User: The target is a polyketide cyclase from Bacteroidales, and the binder is a nanobody.

Target sequence: MTSFESKTVRIAHSSERVFELLSDLSNLERFKGALNAPGNEKLKITGYNKDSLSIEVSPIGSITFRIIDREPNKTIKFEAENSPLPLNLWIQLVSTGENETASRITVKAELNPFIKPMVSKPLQEGVDKMADMLVILPYE

Starting nanobody: QVQLVETGGGLVQPGGSLRLSCTASGFTFSNWFMTWYRQAPGKQRELVAVIFPDGETTNYTDSVRGRFTISRDNTKNMVYLQMNSLKPEDTAVYYCNVYNSSSWGQGTQVTVSS

Predicted structure:
Amino acid sequence: MTSFESKTVRIAHSSERVFELLSDLSNLERFKGALNAPGNEKLKITGYNKDSLSIEVSPIGSITFRIIDREPNKTIKFEAENSPLPLNLWIQLVSTGENETASRITVKAELNPFIKPMVSKPLQEGVDKMADMLVILPYE
Amino acid sequence: QVQLVETGGGLVQPGGSLRLSCTASGFTFSNWFMTWYRQAPGKQRELVAVIFPDGETTNYTDSVRGRFTISRDNTKNMVYLQMNSLKPEDTAVYYCNVYNSSSWGQGTQVTVSS
Repeated sequence: MTSFESKTVRIAHSSERVFELLSDLSNLERFKGALNAPGNEKLKITGYNKDSLSIEVSPIGSITFRIIDREPNKTIKFEAENSPLPLNLWIQLVSTGENETASRITVKAELNPFIKPMVSKPLQEGVDKMADMLVILPYE
Repeated sequence: QVQLVETGGGLVQPGGSLRLSCTASGFTFSNWFMTWYRQAPGKQRELVAVIFPDGETTNYTDSVRGRFTISRDNTKNMVYLQMNSLKPEDTAVYYCNVYNSSSWGQGTQVTVSS
């Protein structure tokens, strides 16, 4: 089991508001044009609904993450389905002020020696890009 | 349920060639990494080759690199292993598998006799 952790990002919104938006990923619909802006060529968001997020990550392929656990205001856990390899993803939230949240994304993957050197960089870059996207989401 | 059927094995002289085929069903074939393994008598099953869904990203164990070529046809749900310059050390039962599956086919015997 190999772990990939994003940089920690700061979100100028309460952990309750961040959790509320991320607990229902259909909320991304209003902002889908921004989700695939230039600079995201290696990771594209291809679909979403209340409980899931689908992405394309080159060269790995298509991954759909489904929410499997919601710990209010603290953690949202995902499991990959229809993925080329087994993956779990966590979004962790820590309140750092009245309208400020620190967040980090972690992906854990089962990687064998043949695959690990081919996917490690895309996975690490992917979690860091997803963390950057958390900052720009519309937490109105 | 995952089902895997390997074919194309046989008896061949050193330096010869064989092409193994694998038919896969019970999963979305085009979305998964596919692998070939082999198991020689008295040894553990070992990874031989892997191919990504794009059909172009591949890797091999060092002992077969340059001699074996993995390929796939996502429209037919098939994966192949072209084995050239075969050596007695390549003698084994060969299995295909979808990445990290616990389901195995019968395998196909490859025997390289000196």

What is the site like?

Expert: It comprises target residues P59 to S62, the loop from N82 to P86, loop residues N112, F114 and I115, and the helical P117 to V119. Numbering runs sequentially along each chain, without an antibody scheme. All structures and binding outcomes here are computed predictions, with nothing measured experimentally.

User: What happens if the nanobody's CDR2 takes F to Y at position 52 and T to R at position 57?

Expert: The starting nanobody has no reliable placement on the target, so its contacts are unknown. This design scores below it. Its placement is also uncertain, leaving no structural explanation.

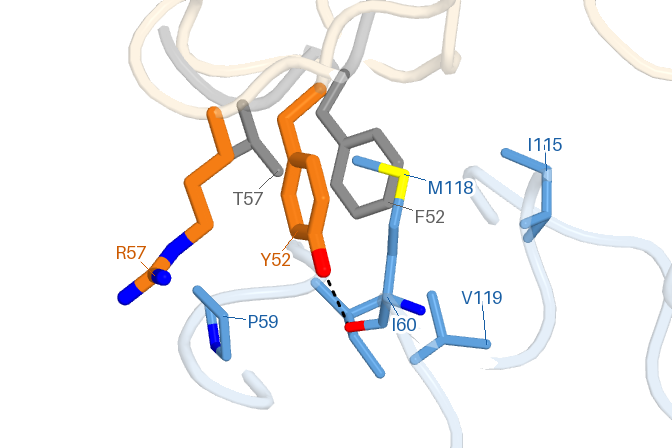
F to Y at position 52 and T to R at position 57, with old side chains gray, new ones orange, and target residues including P59 and M118 blue. Dashes in these pictures mark polar contacts in a single prediction; some don't hold up in repeat predictions, and the text doesn't count them.

User: How about N to F at position 59 in CDR2, with Y to R at position 99 in CDR3?

Expert: Neither original residue has a known partner. The pair is predicted to be damaging, and the nanobody still finds no definite position.

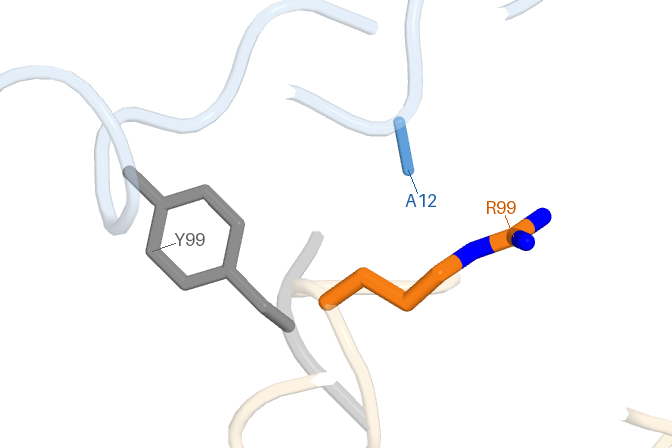
Y to R at position 99 near target A12, with the old binder overlaid on the new pose.

User: And N to D at position 31 and F to K at position 33, both in CDR1, plus T to S at position 57?

Expert: Again the original contacts are unknown. This design is predicted to bind worse, with no trustworthy pose to interpret. The start remains the current lead.

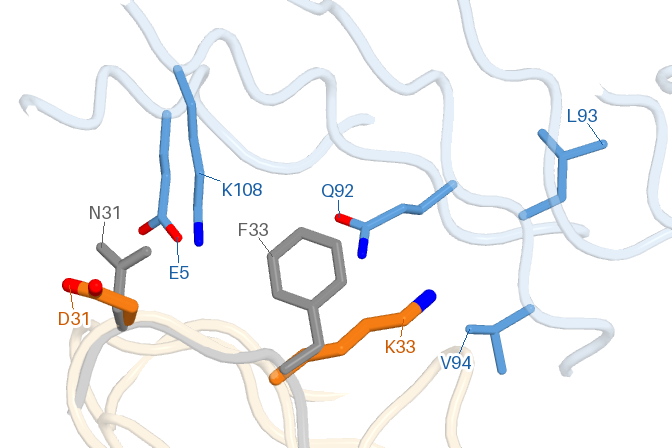
F to K at position 33 and N to D at position 31 near target E5, Q92 and K108, with the old binder overlaid on the new pose.

User: What does Y to H at position 99 do?

Expert: Binder Y99 has no assignable contacts in the starting design. Histidine scores below it, and the placement stays too uncertain to say why.

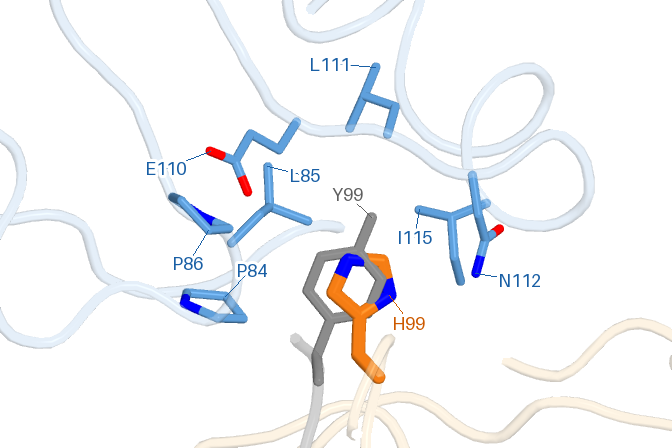
Y to H at position 99, beside target P86, N112 and I115.

User: What about F to W at position 33?

Expert: Binder F33 likewise has no dependable contacts. The mutation is predicted to be highly advantageous, and this design becomes the current lead. A defined pose appears, with W33 nestled against target I60, P84, L85, I115 and V119 and hydrogen bonded to the I60 backbone. Tryptophan probably suits this hydrophobic patch because it offers a broader ring system and an NH donor that phenylalanine lacks.

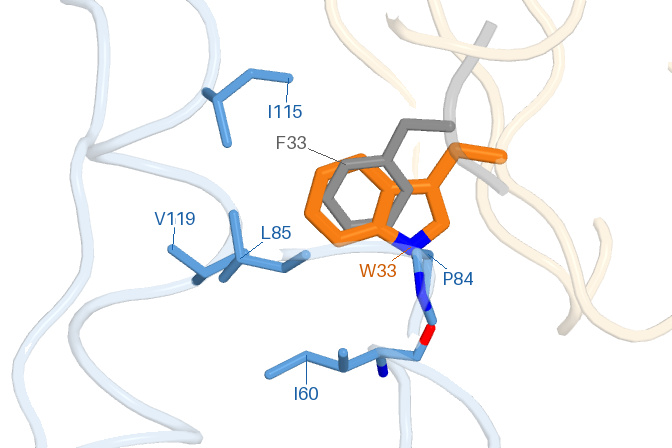
F to W at position 33, among target I60, P84, L85, I115 and V119.

User: From that lead, what about D to I at position 54?

Expert: D54, in the binder's CDR2, only grazes target P59. The design is predicted to bind worse, so aspartate stays. Isoleucine lies against target E56, and a charged neighbor may offer little reward for a hydrophobic side chain.

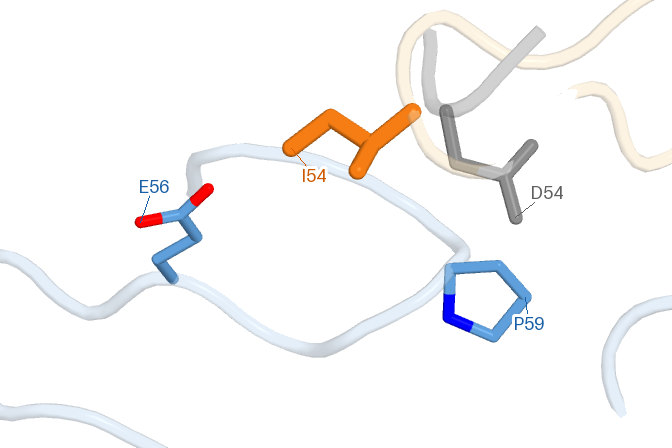
D to I at position 54, with target E56 and P59.

User: How does a design fare with N to Y at position 31, F to V at position 52 and T to F at position 57?

Expert: Binder N31 brushes target S62 and P84, F52 rests on target P59, I60, M118 and V119, and T57 also meets that proline. The design scores far below the current lead and loses its defined pose. Valine may leave a gap, or the added rings may crowd the interface.

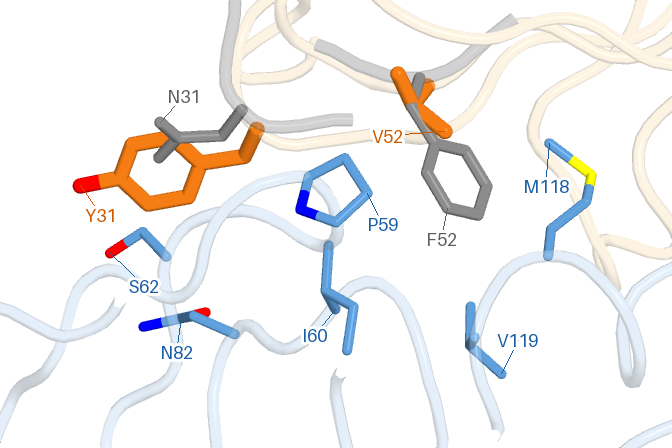
F to V at position 52 and N to Y at position 31, near target P59, S62 and M118.

User: Take W to R at position 33, T to Q at position 57 and N to P at position 59.

Expert: Binder W33 fills the hydrophobic patch and T57 touches target P59. Binder N59 lies against target F114 and M118, hydrogen bonding to the F114 backbone. Together the mutations are predicted to be severely damaging, and no reliable placement remains. Burying arginine's charge is probably costly, and proline cannot donate a hydrogen bond.

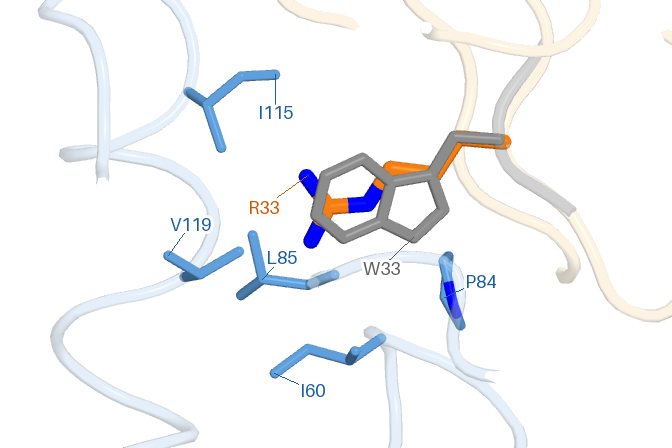
W to R at position 33, overlaid on the earlier pose, among target I60, L85 and I115.

User: What of D to E at position 54 with N to Y at position 59?

Expert: Binder D54 skims target P59, while N59 holds the backbone of target F114. Predicted binding is much worse, and the pose becomes uncertain. Tyrosine may be too bulky for the asparagine's place, though the mutations are not separated.

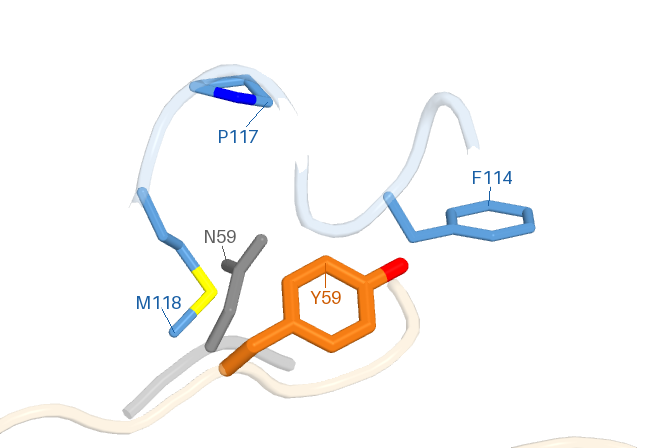
N to Y at position 59, beside target F114, P117 and M118.

User: And W to R at position 33, F to I at position 52 and T to K at position 58?

Expert: Binder W33 and F52 share target I60 and V119, while T58 just reaches target M118. This design falls far below the current lead and has no clear pose. Removing both aromatics while adding positive charge plausibly undoes the hydrophobic contact.

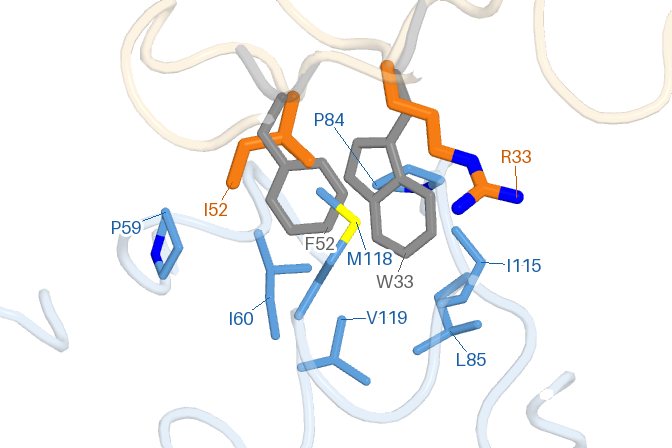
W to R at position 33 and F to I at position 52, overlaid on the earlier pose, near target I60, M118 and V119.

User: What about N to R at position 31, P to V at position 53 and N to R at position 100?

Expert: Binder N31 lightly touches target S62 and P84, P53 sits on target I60, and N100 in CDR3 has no consistent partner. The design scores above the current lead and replaces it, carrying all three mutations forward. R31 hydrogen bonds to target S62 and the N82 backbone, R100 leans on target P86, and V53 only skims target P59 to G61. The long arginines may reach rim residues that asparagine cannot, but the credit belongs to the set.

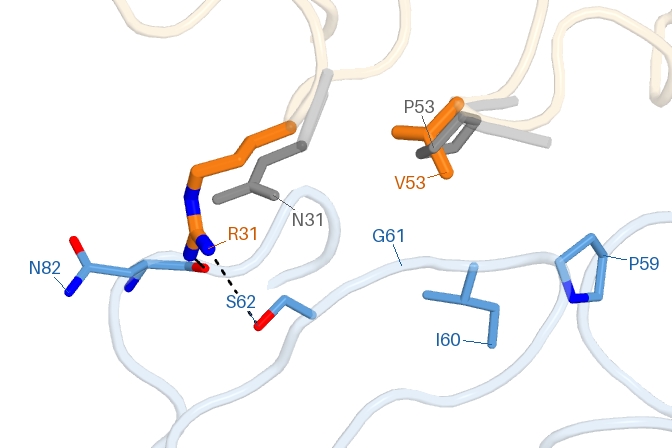
N to R at position 31 and P to V at position 53, near target I60, S62 and N82.

User: How does V to K at position 50 fare?

Expert: V50, in the binder's CDR2, tucks against target F114, I115 and M118. Lysine is predicted to be very damaging. The defined pose disappears, probably because these nonpolar neighbors cannot compensate for a buried charge.

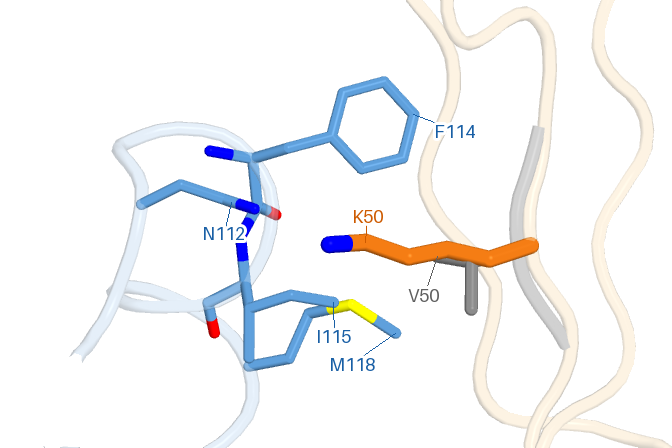
V to K at position 50, overlaid on the earlier pose, beside target F114, I115 and M118.

User: And F to L at position 52 with S to N at position 102?

Expert: Binder F52 covers target P59, I60, M118 and V119, whereas S102 in CDR3 makes no lasting contact. The pair is predicted to bind better, and both mutations enter the current lead. L52 keeps target P59 and M118, and N102 still has no regular partner. Leucine might fit more comfortably, but the contacts do not explain the gain.

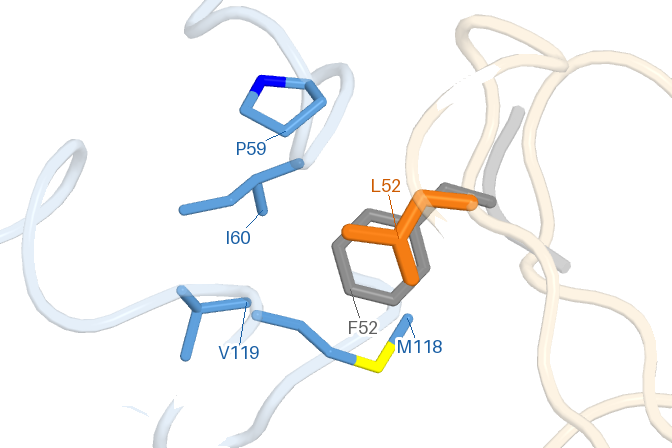
F to L at position 52, among target P59, I60, M118 and V119.

User: What follows from L to N at position 52, Y to D at position 99 and R to K at position 100?

Expert: Binder L52 contacts target P59 and M118, Y99 hydrogen bonds to target N112 and rests on I115, and R100 meets target P86. The design scores far below the current lead. N52 gains a hydrogen bond to the target P59 backbone, but D99 scarcely reaches its partners and K100 disengages. Elsewhere, binder W33 trades target L85 for M118. The lost nonpolar packing likely outweighs the new bond.

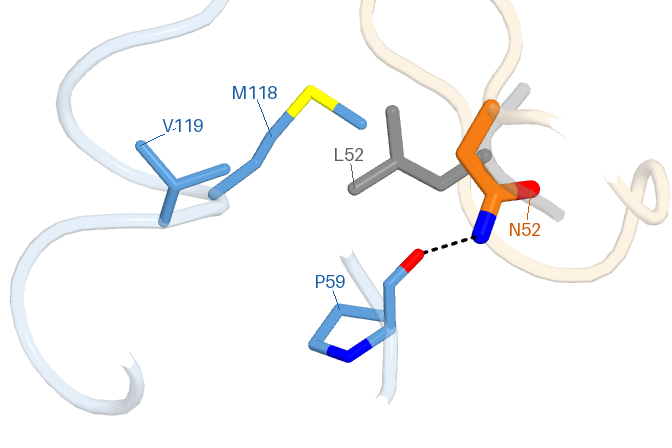
L to N at position 52, near target P59, M118 and V119.

User: Consider V to Y at position 50 with V to W at position 53.

Expert: Binder V50 sits against target F114, I115 and M118, and V53 grazes target P59 to G61. The predicted effect is strongly damaging. Yet Y50 keeps those partners and hydrogen bonds to target N112, while W53 presses on target P59 to G61 and bonds to the P59 backbone. The contacts do not account for the loss, though the large rings may strain the fit.

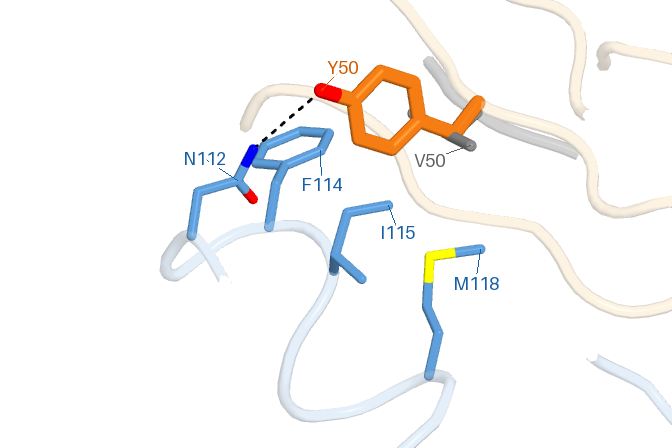
V to Y at position 50, with target N112, F114, I115 and M118.

User: What about R to T at position 31, W to F at position 33 and R to V at position 100?

Expert: Binder R31 and W33 bond to the backbones of target N82 and I60 respectively, and R100 touches target P86. This design is predicted to bind far worse. F33 still covers the hydrophobic patch and V100 still meets the proline, but both hydrogen bonds vanish. Their loss is a plausible cause, consistent with tryptophan's earlier advantage over phenylalanine.

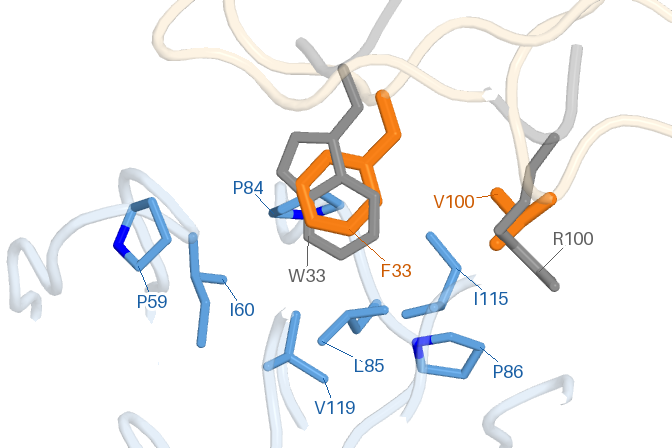
W to F at position 33 and R to V at position 100, near target I60, L85 and P86.

User: And W to R at position 32, T to V at position 57 and N to S at position 59?

Expert: W32, in the binder's CDR1, lies on target S83 and P84. Binder T57 now meets target P59 and M118, and N59 bonds to the target F114 backbone. The result scores far below the current lead. V57 and S59 preserve their positions' contacts, while R32 loses its hold on the loop. That makes the missing tryptophan the likeliest cause, although no design isolates it.

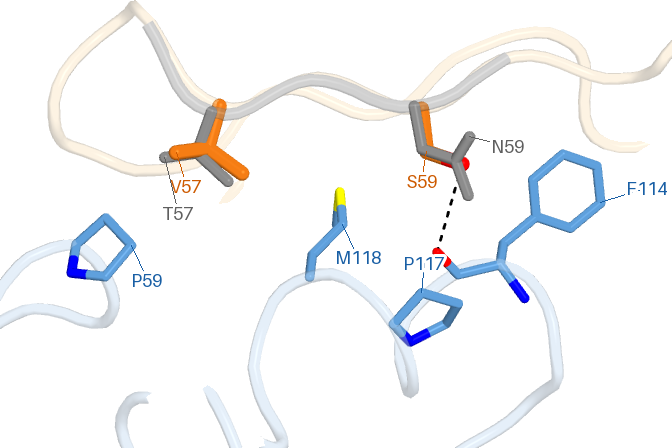
N to S at position 59 and T to V at position 57, beside target P59, F114 and M118.

User: What does V to Y at position 50 do alone?

Expert: Binder V50 again starts against target F114, I115 and M118. Tyrosine alone is predicted to be severely damaging, so valine stays. The ring touches the same residues, suggesting that the space suits something smaller, which also fits the lysine result. This mutation could explain the loss in the design with W53, whose own effect remains unknown.

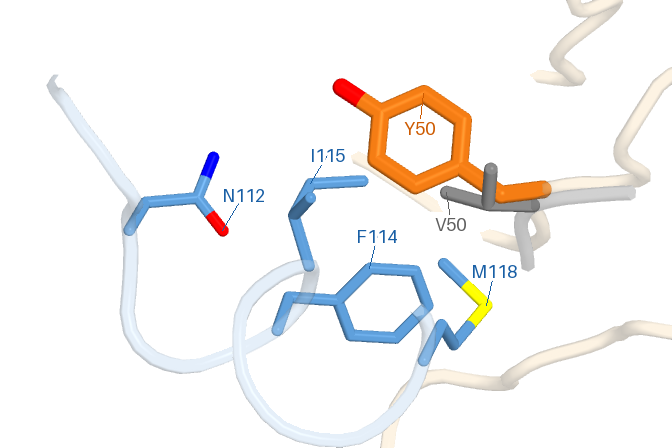
V to Y at position 50 alone, with target N112, F114, I115 and M118.

User: Which design is best overall?

Expert: The current lead, which scores far above the start and has a confidently predicted interface. It carries N to R at position 31, F to W at position 33, F to L at position 52, P to V at position 53, N to R at position 100 and S to N at position 102.

Final nanobody: QVQLVETGGGLVQPGGSLRLSCTASGFTFSRWWMTWYRQAPGKQRELVAVILVDGETTNYTDSVRGRFTISRDNTKNMVYLQMNSLKPEDTAVYYCNVYRSNSWGQGTQVTVSS

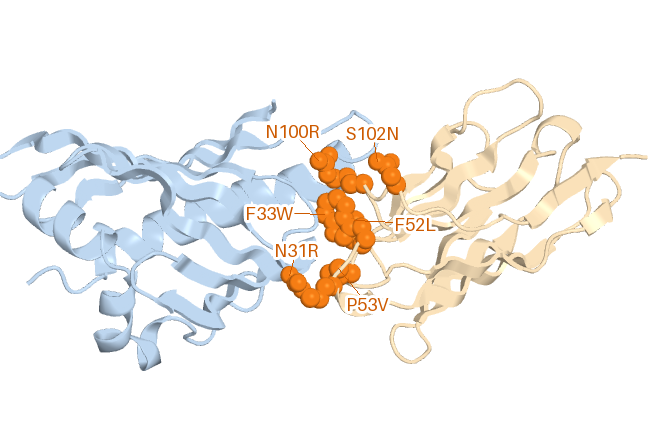
The whole final complex, with the target pale blue, the binder pale orange and side chains that differ from the start as orange spheres.

User: What does this target want from a binder?

Expert: Above all, the predictions favor tryptophan at binder position 33, covering the hydrophobic patch and bonding to the target I60 backbone. Nearby they favor modest aliphatic side chains, with V50 against target F114, I115 and M118, and L52 against target P59 and M118.

Around that center, the favored binder has aromatic W32 on target S83 and P84, and Y99 on target N112 and I115. Small T57 meets target P59, polar N59 bonds to the target F114 backbone, and framework L47 also rests on that phenylalanine. Long R31 and R100 reach target N82 and P86. These preferences are less certain than those at positions 33 and 50, since they rest mostly on combined mutations or contacts alone.

The predictions argue against charge or bulk at binder position 50, isoleucine at 54, and combinations that put charged or small polar residues at 32, 33, 52 or 99. Extra contacts alone do not ensure better predicted binding.